# Minibinder substitutions against a Bet v I/Major latex protein domain-containing protein

The target was a Bet v I/Major latex protein domain-containing protein from the 50 kb inversion clade.

Target sequence: MGEESKAKWEGKFIVELAENSAEQVWPYIEDFCNIHKLIPLNICYKLEGMQGQPGLIRYCANTIKGDDADTETTIMNWAKEKLLSIDHVQRCLSYEIGENNMGFKSYVATMKVVAFNEDAEVGGCKIEWGFVSDPVEGWILQDLNSFIHSNLQVMAKNIEAACSEAT

Starting binder sequence: MKDFDLKEEFGLSEEELSGHTEKGLLNLFLIALFEKVQESGIDAQELQDKFQELHDEGISVKELFERMEEIIEEKIAQ

Structure prediction before any mutation:
Amino acid sequence: MGEESKAKWEGKFIVELAENSAEQVWPYIEDFCNIHKLIPLNICYKLEGMQGQPGLIRYCANTIKGDDADTETTIMNWAKEKLLSIDHVQRCLSYEIGENNMGFKSYVATMKVVAFNEDAEVGGCKIEWGFVSDPVEGWILQDLNSFIHSNLQVMAKNIEAACSEAT
Amino acid sequence: MKDFDLKEEFGLSEEELSGHTEKGLLNLFLIALFEKVQESGIDAQELQDKFQELHDEGISVKELFERMEEIIEEKIAQ
Repeated sequence: MGEESKAKWEGKFIVELAENSAEQVWPYIEDFCNIHKLIPLNICYKLEGMQGQPGLIRYCANTIKGDDADTETTIMNWAKEKLLSIDHVQRCLSYEIGENNMGFKSYVATMKVVAFNEDAEVGGCKIEWGFVSDPVEGWILQDLNSFIHSNLQVMAKNIEAACSEAT
Repeated sequence: MKDFDLKEEFGLSEEELSGHTEKGLLNLFLIALFEKVQESGIDAQELQDKFQELHDEGISVKELFERMEEIIEEKIAQ
């Protein structure tokens, strides 16, 4: 008797940063508990673990202040995200979403920075954001695709801006 | 009426936008809103207060997005 497999949602999105090397870009993605500097979140901080080590958990939330009865309750998306692996040589990390109020189930993502050429200090790079997830509660696949792709586009713009200001 | 829109911001066709749930569109709207706040230097608290007012009125996600875009565009224009 064969087992029925669950349908999984999968996607991979790529953005190119033509003027920034992989060496310039990777430190921003590696800085796990500062993701709010890269995508439009207003809260991110370390809950548990050590920077750069698997098991590190970040709390991420997108809230609107000034709610009438409770602060930050009307549009409050939150998630606890655990770093599963990180490889500084390959410039790749993976993380999972644990507890959250967004409907994520068994979501694992991979973030990778890939140089255009072998010399990671020269030329441009690209950022790859891949995911594998059970269907998100209350969403369809297009919602997750757009959510990830849009966040990746913003991430690239913010990294490019940050790299420009460092010079 | 006005066309400050997610299509141009994120490169989504009209058909792609219509293929989303309201929950998905709200999340895209929040991404676009916070990006515009970051780009414009507009007081984030003022926009958050206005967003809360409009949300409390119970308007649709689409109307909320349109009203907030108008507010942002007016402040940028000056």

All structures and binding effects described here are model predictions, not experimental findings.

## G24I/E35L

Predicted binding was weaker for G24I/E35L than for its parent, the starting design. Both positions lay in binder helix 3, where G24 had grazed target D143, and E35 had rested against target V154 and formed a salt bridge with K157. The mutant could not be placed reliably on the target. Leucine cannot keep the salt bridge, and isoleucine adds bulk where there was no side chain, so either substitution could have been responsible.

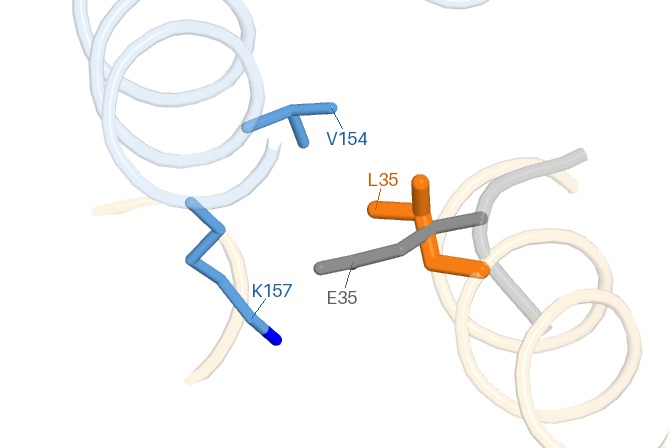
E35L near target V154 and K157, with the mutant laid onto the parent's pose, the old side chain in gray, the new one in orange and target residues in blue. Only one of the repeated predictions is pictured each time, with dashes for its possible hydrogen bonds; the text goes by what most predictions agree on, which may be fewer bonds.

## L30A

L30A was predicted to be deleterious. L30, in binder helix 3, had made no consistent contact with the target, yet the alanine mutant's placement was uncertain. The contacts did not explain this result.

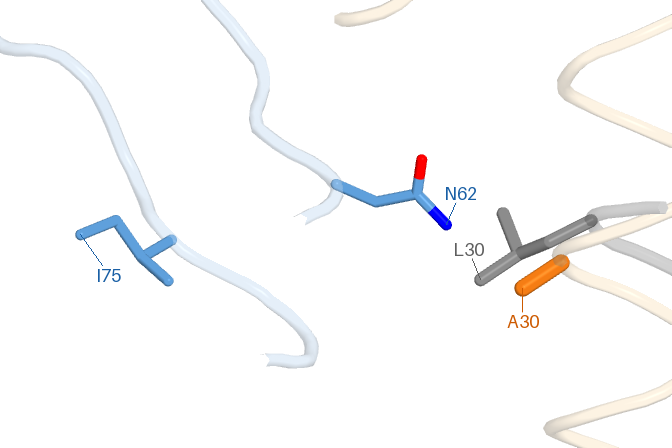
L30A with target N62 and I75.

## F34Y/Q52K

Predicted affinity increased with F34Y/Q52K, which became the new parent. In binder helix 3, F34 had lain against target P40 and N62. Y34 kept P40, exchanged N62 for V154 and formed a hydrogen bond to N158. In helix 4, Q52 had only brushed target I64 and T74, whereas K52 settled against I64. Binder T21 also gained contact with target W139.

Tyrosine adds a hydrogen-bonding hydroxyl to the ring, and the long aliphatic stem of lysine can cover a nonpolar side chain. Both were plausible contributions, but neither substitution was tried alone.

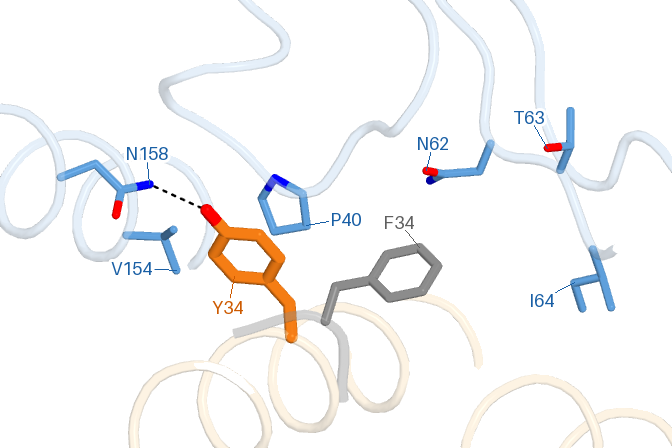
F34Y with target P40, N62, T63, I64, V154 and N158.

## F10H/T21L

By the model, F10H/T21L was much less likely to bind than the parent. F10, in binder helix 1, had been at the edge of the interface near target S150. T21, in a binder loop, had contacted target W139, I140 and D143, hydrogen bonding to D143 through both backbone and side chain. No dependable pose emerged for the mutant. Leucine lacks the hydroxyl that suits an aspartate partner, which may explain the loss, although F10H could also have contributed.

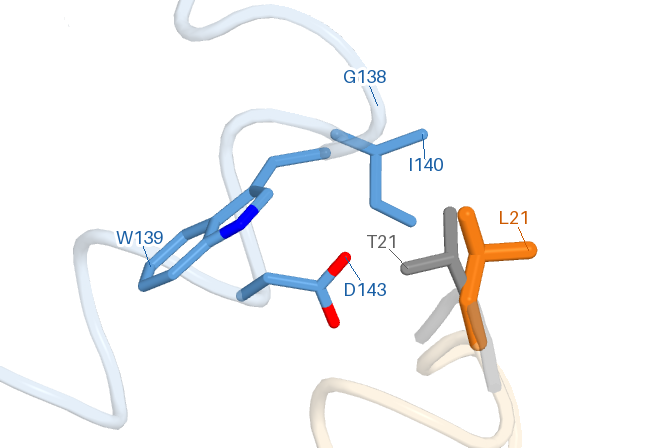
T21L with target G138, W139, I140 and D143.

## G24N/N27L

The G24N/N27L mutant had weaker predicted binding. In binder helix 3, G24 had sat just within reach of target D143, while N27 had hydrogen bonded to N77 and leaned on F147. The model was unsure where the mutant sat. Leucine might suit F147 but cannot replace the bond to N77. This was also another unfavorable mutant with a side chain at position 24, consistent with limited room there, though the two effects could not be separated.

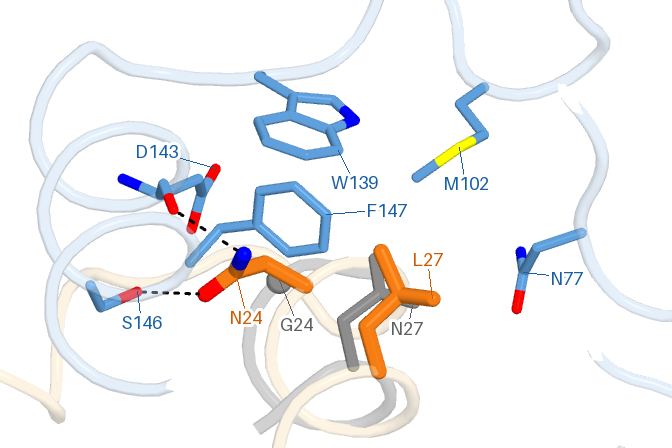
N27L and G24N with target N77, M102, W139, D143, S146 and F147.

## H20Y/E35L

H20Y/E35L decreased predicted affinity. Binder loop residue H20 had fitted against Q142, D143 and S146 on a target helix, with a hydrogen bond to S146. The mutant had no well-defined binding mode. Tyrosine is longer than histidine and puts its polar group elsewhere, while E35L again removed the charge that paired with target K157. Either could account for the decrease.

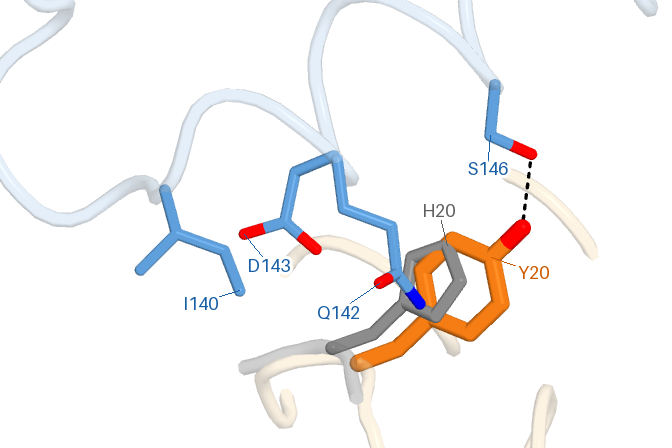
H20Y with target I140, Q142, D143 and S146.

## T21N/N27W

The model rated T21N/N27W less likely to bind. The substitutions replaced two hydrogen-bonding binder residues, T21 at target D143 and N27 at target N77, and left the complex uncertain. Asparagine is polar but differs from threonine in reach and shape, and tryptophan is far bulkier than the asparagine that had fitted beside target F147. One or both sites may have required a close geometric match.

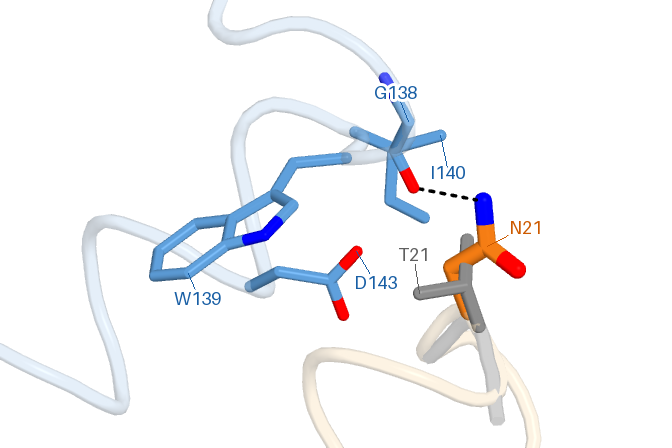
T21N with target G138, W139, I140 and D143.

## Q48M

Q48M was predicted to be neutral and was not kept. Q48, in binder helix 4, had skimmed T63 and I64 on a target strand. M48 made fuller contact with I64, and binder F51 gained contact with target M76. Methionine suits these nonpolar neighbors, but the added packing brought no clear predicted benefit.

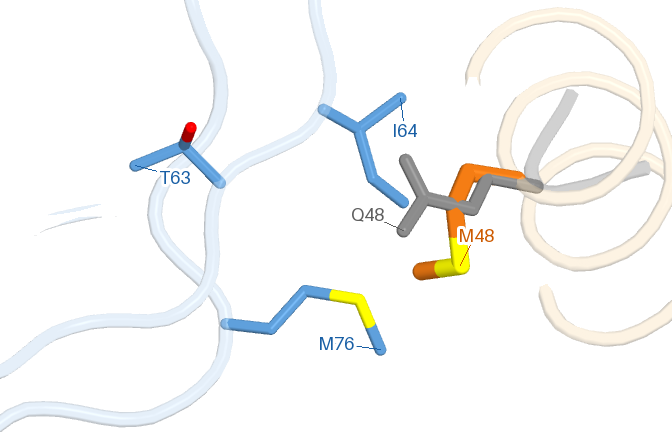
Q48M with target T63, I64 and M76.

## I31E/Q48H

Predicted affinity decreased sharply for I31E/Q48H. I31, in binder helix 3, had nestled among target P40, F147, S150 and N151, whereas binder Q48 had made only glancing contact with T63 and I64. The mutant could not be positioned with confidence. Burying a carboxylate beside proline and phenylalanine is costly, making I31E the likelier cause, although it was not tested alone.

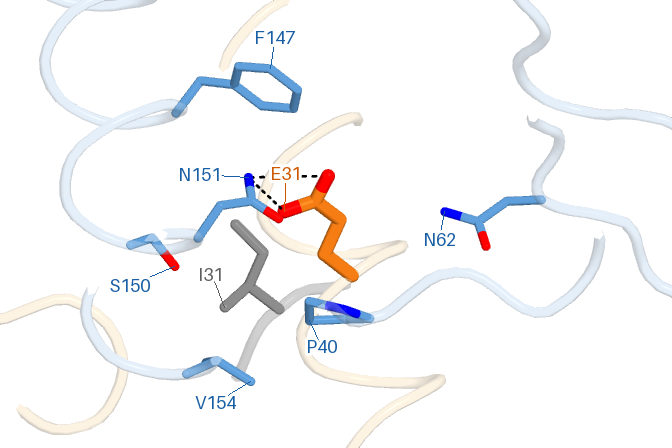
I31E with target P40, N62, F147, S150, N151 and V154.

## Q45D

Q45D left predicted binding essentially unchanged, and the parent was retained. Q45, in binder helix 4, had lain along target loop residue K65 and hydrogen bonded to its backbone. The shorter D45 lost that bond and hardly reached K65, forming no salt bridge despite its opposite charge. The original contact therefore appeared dispensable.

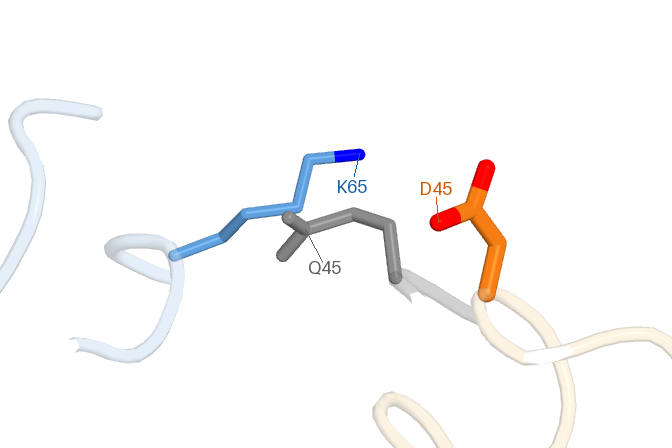
Q45D with target K65.

## Y34F/F51H

Y34F/F51H was predicted to be strongly deleterious. Binder Y34 had contacted target P40 and V154 and hydrogen bonded to N158, while F51, in binder helix 4, had rested on target I64. The mutant gave no trustworthy pose. It lacked the tyrosine hydroxyl and put a more polar ring at a hydrophobic contact. Since the starting design had adopted a defined pose with F34, suspicion fell more on F51H, without proof.

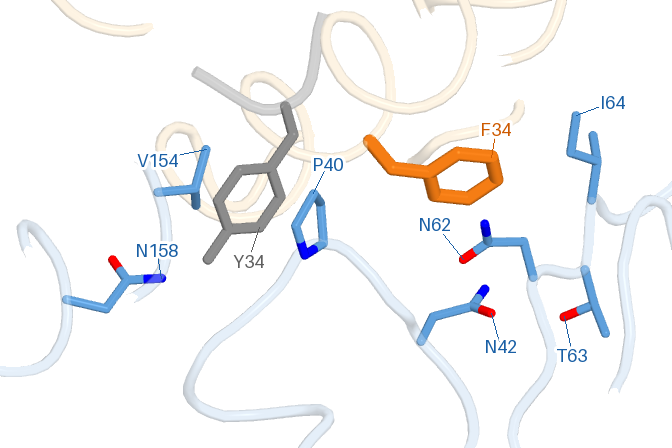
Y34F with target P40, N42, N62, T63, I64, V154 and N158.

## I31S

Predicted binding was much weaker with I31S alone. The isoleucine's contacts with target P40, F147, S150 and N151 gave way to an uncertain complex. Serine is small and polar, and probably left this partly hydrophobic site unfilled. Together with I31E/Q48H, the result suggested that binder position 31 needed nonpolar bulk.

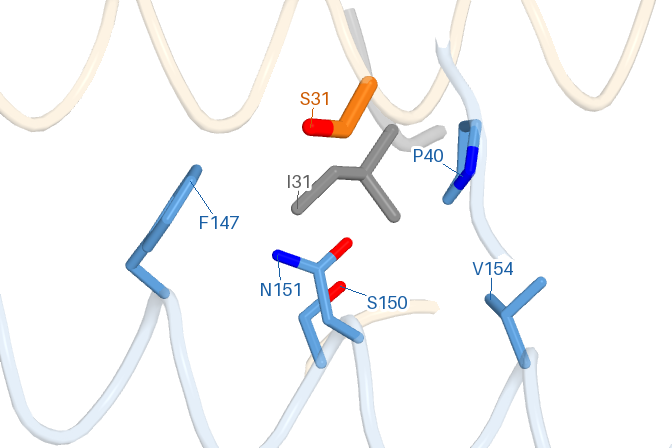
I31S with target P40, F147, S150, N151 and V154.

## Y34M

Y34M made no appreciable difference to predicted affinity and was not carried forward. Binder M34 kept the contact with target P40 but lost V154 and the hydrogen bond to N158. Elsewhere, binder K23 gained a hydrogen bond to the backbone of target E137. A flexible hydrophobic side chain apparently sufficed at position 34, which argued against hydroxyl loss alone explaining the Y34F/F51H result.

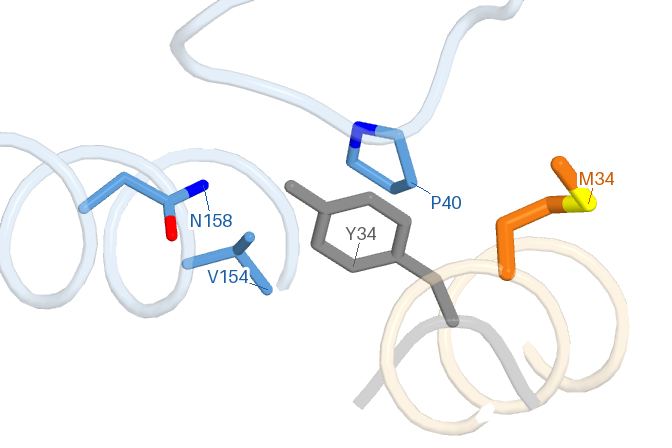
Y34M with target P40, V154 and N158.

## I31V/D49Q

By the model, I31V/D49Q was about as likely to bind as the parent, which stayed in place. Binder V31 retained target P40 and S150 but no longer reached F147 or N151. In binder helix 4, D49 had been close to the similarly charged target D67, whereas Q49 lightly touched I64, K65 and G66. Valine preserves the branched, nonpolar character that serine and glutamate lack, which may explain why it was tolerated. Relief of charge repulsion could also have offset some lost packing.

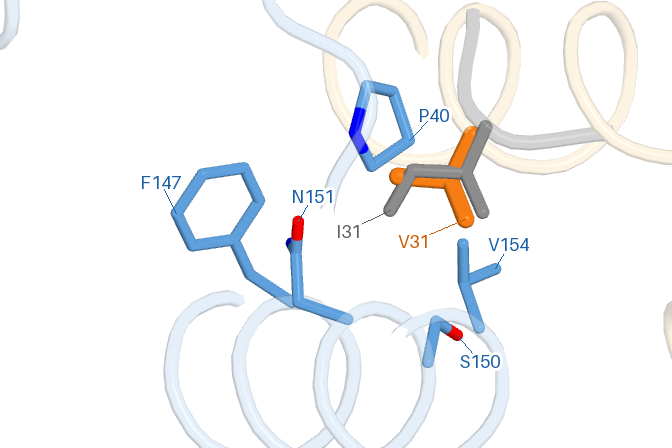
I31V with target P40, F147, S150, N151 and V154.

## H20F

H20F caused a large decrease in predicted affinity. With phenylalanine in the binder loop, the model no longer settled on a pose. The ring cannot reproduce the histidine's hydrogen bond to target S146 and is a poor match for polar Q142 and D143. H20Y/E35L had also been unfavorable, though less so, suggesting that an aromatic ring was not enough and that the size and polarity of histidine mattered.

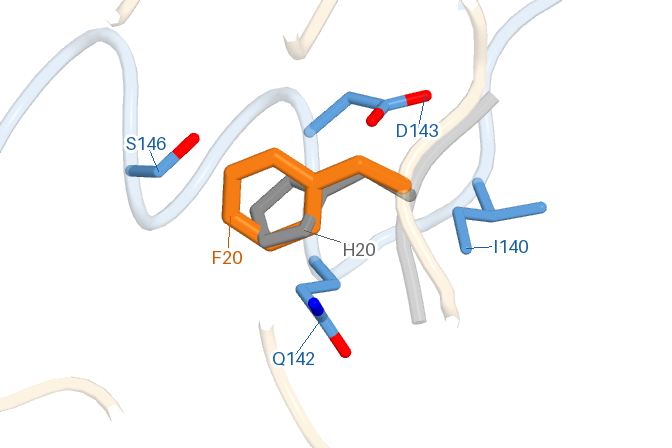
H20F with target I140, Q142, D143 and S146.

## L28K/K52R

The model predicted far weaker binding for L28K/K52R. L28, in binder helix 3, had sat against target S146, and binder K52 against target I64. The mutant's position on the target was unresolved. L28K introduced a charge at a packed position, whereas K52R preserved one, so L28K seemed the more disruptive substitution. The bulkier arginine could not be ruled out.

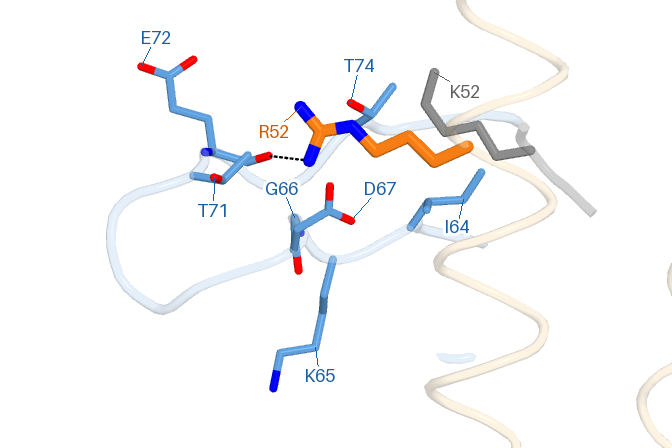
K52R with target I64, K65, G66, D67, T71, E72 and T74.

## K23H

K23H was predicted to be strongly beneficial and was carried forward. K23, in binder helix 3, had contacted target W139 and hydrogen bonded to the backbone of M102. H23 kept W139 but lost the bond, and the binder shifted on the target. Binder L30 gained contact with target M76, and binder Y34 now met target L41 and hydrogen bonded to its backbone. In exchange, Y34 lost V154 and N158, and binder E35 also lost V154.

A compact imidazole may sit better against tryptophan than a long, charged lysine does. The gain could equally have come from the new pose, since the contacts at position 23 did not explain it alone.

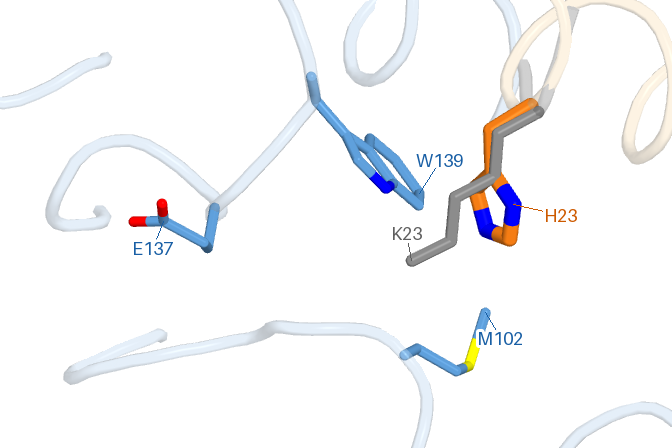
K23H with target M102, E137 and W139.

## K23H/F34Y/Q52K

The best design overall combined K23H/F34Y/Q52K. Its predicted binding was much stronger than that of the starting design, and its interface was modelled with confidence.

Final binder sequence: MKDFDLKEEFGLSEEELSGHTEHGLLNLFLIALYEKVQESGIDAQELQDKFKELHDEGISVKELFERMEEIIEEKIAQ

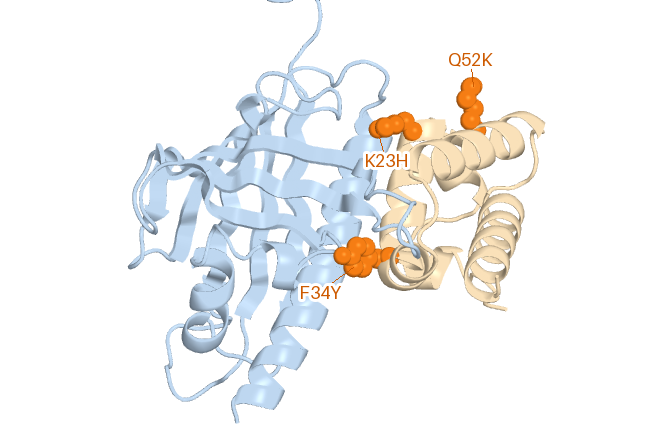
The final complex, with the target in pale blue, the binder in pale orange and side chains that differ from the start as orange spheres.

## What the predictions favored for this target

The predictions favored compact polar side chains in the binder loop, with H20 hydrogen bonding to target S146 and T21 to D143. In binder helix 3, they favored H23 against target W139 and retained N27, which bonded to N77 beside F147. Position 31 needed a nonpolar side chain for the site formed by target P40, F147, S150 and N151. Isoleucine filled it, and valine was tolerated alongside D49Q. Leucines at binder positions 28 and 30 met target S146 and M76, respectively.

Position 34 called for a sizable side chain over target P40. Methionine was tolerated in the earlier pose, while tyrosine in the final pose also bonded to the backbone of target L41 and N42. The final interface extended along the target's strands, with binder V37 on I64, binder Q38 bonding to N42, N62 and the T63 backbone, and binder A44, L47 and Q48 around M76. Apart from Q48, changed only in the earlier pose, these last positions were untested.

The clearest substitutions to avoid were phenylalanine at binder position 20, alanine at 30 and serine at 31. Evidence from double mutants also cautioned against enlarging G24, replacing T21, N27 or E35, adding charge at 28 or 31, and making F51 more polar.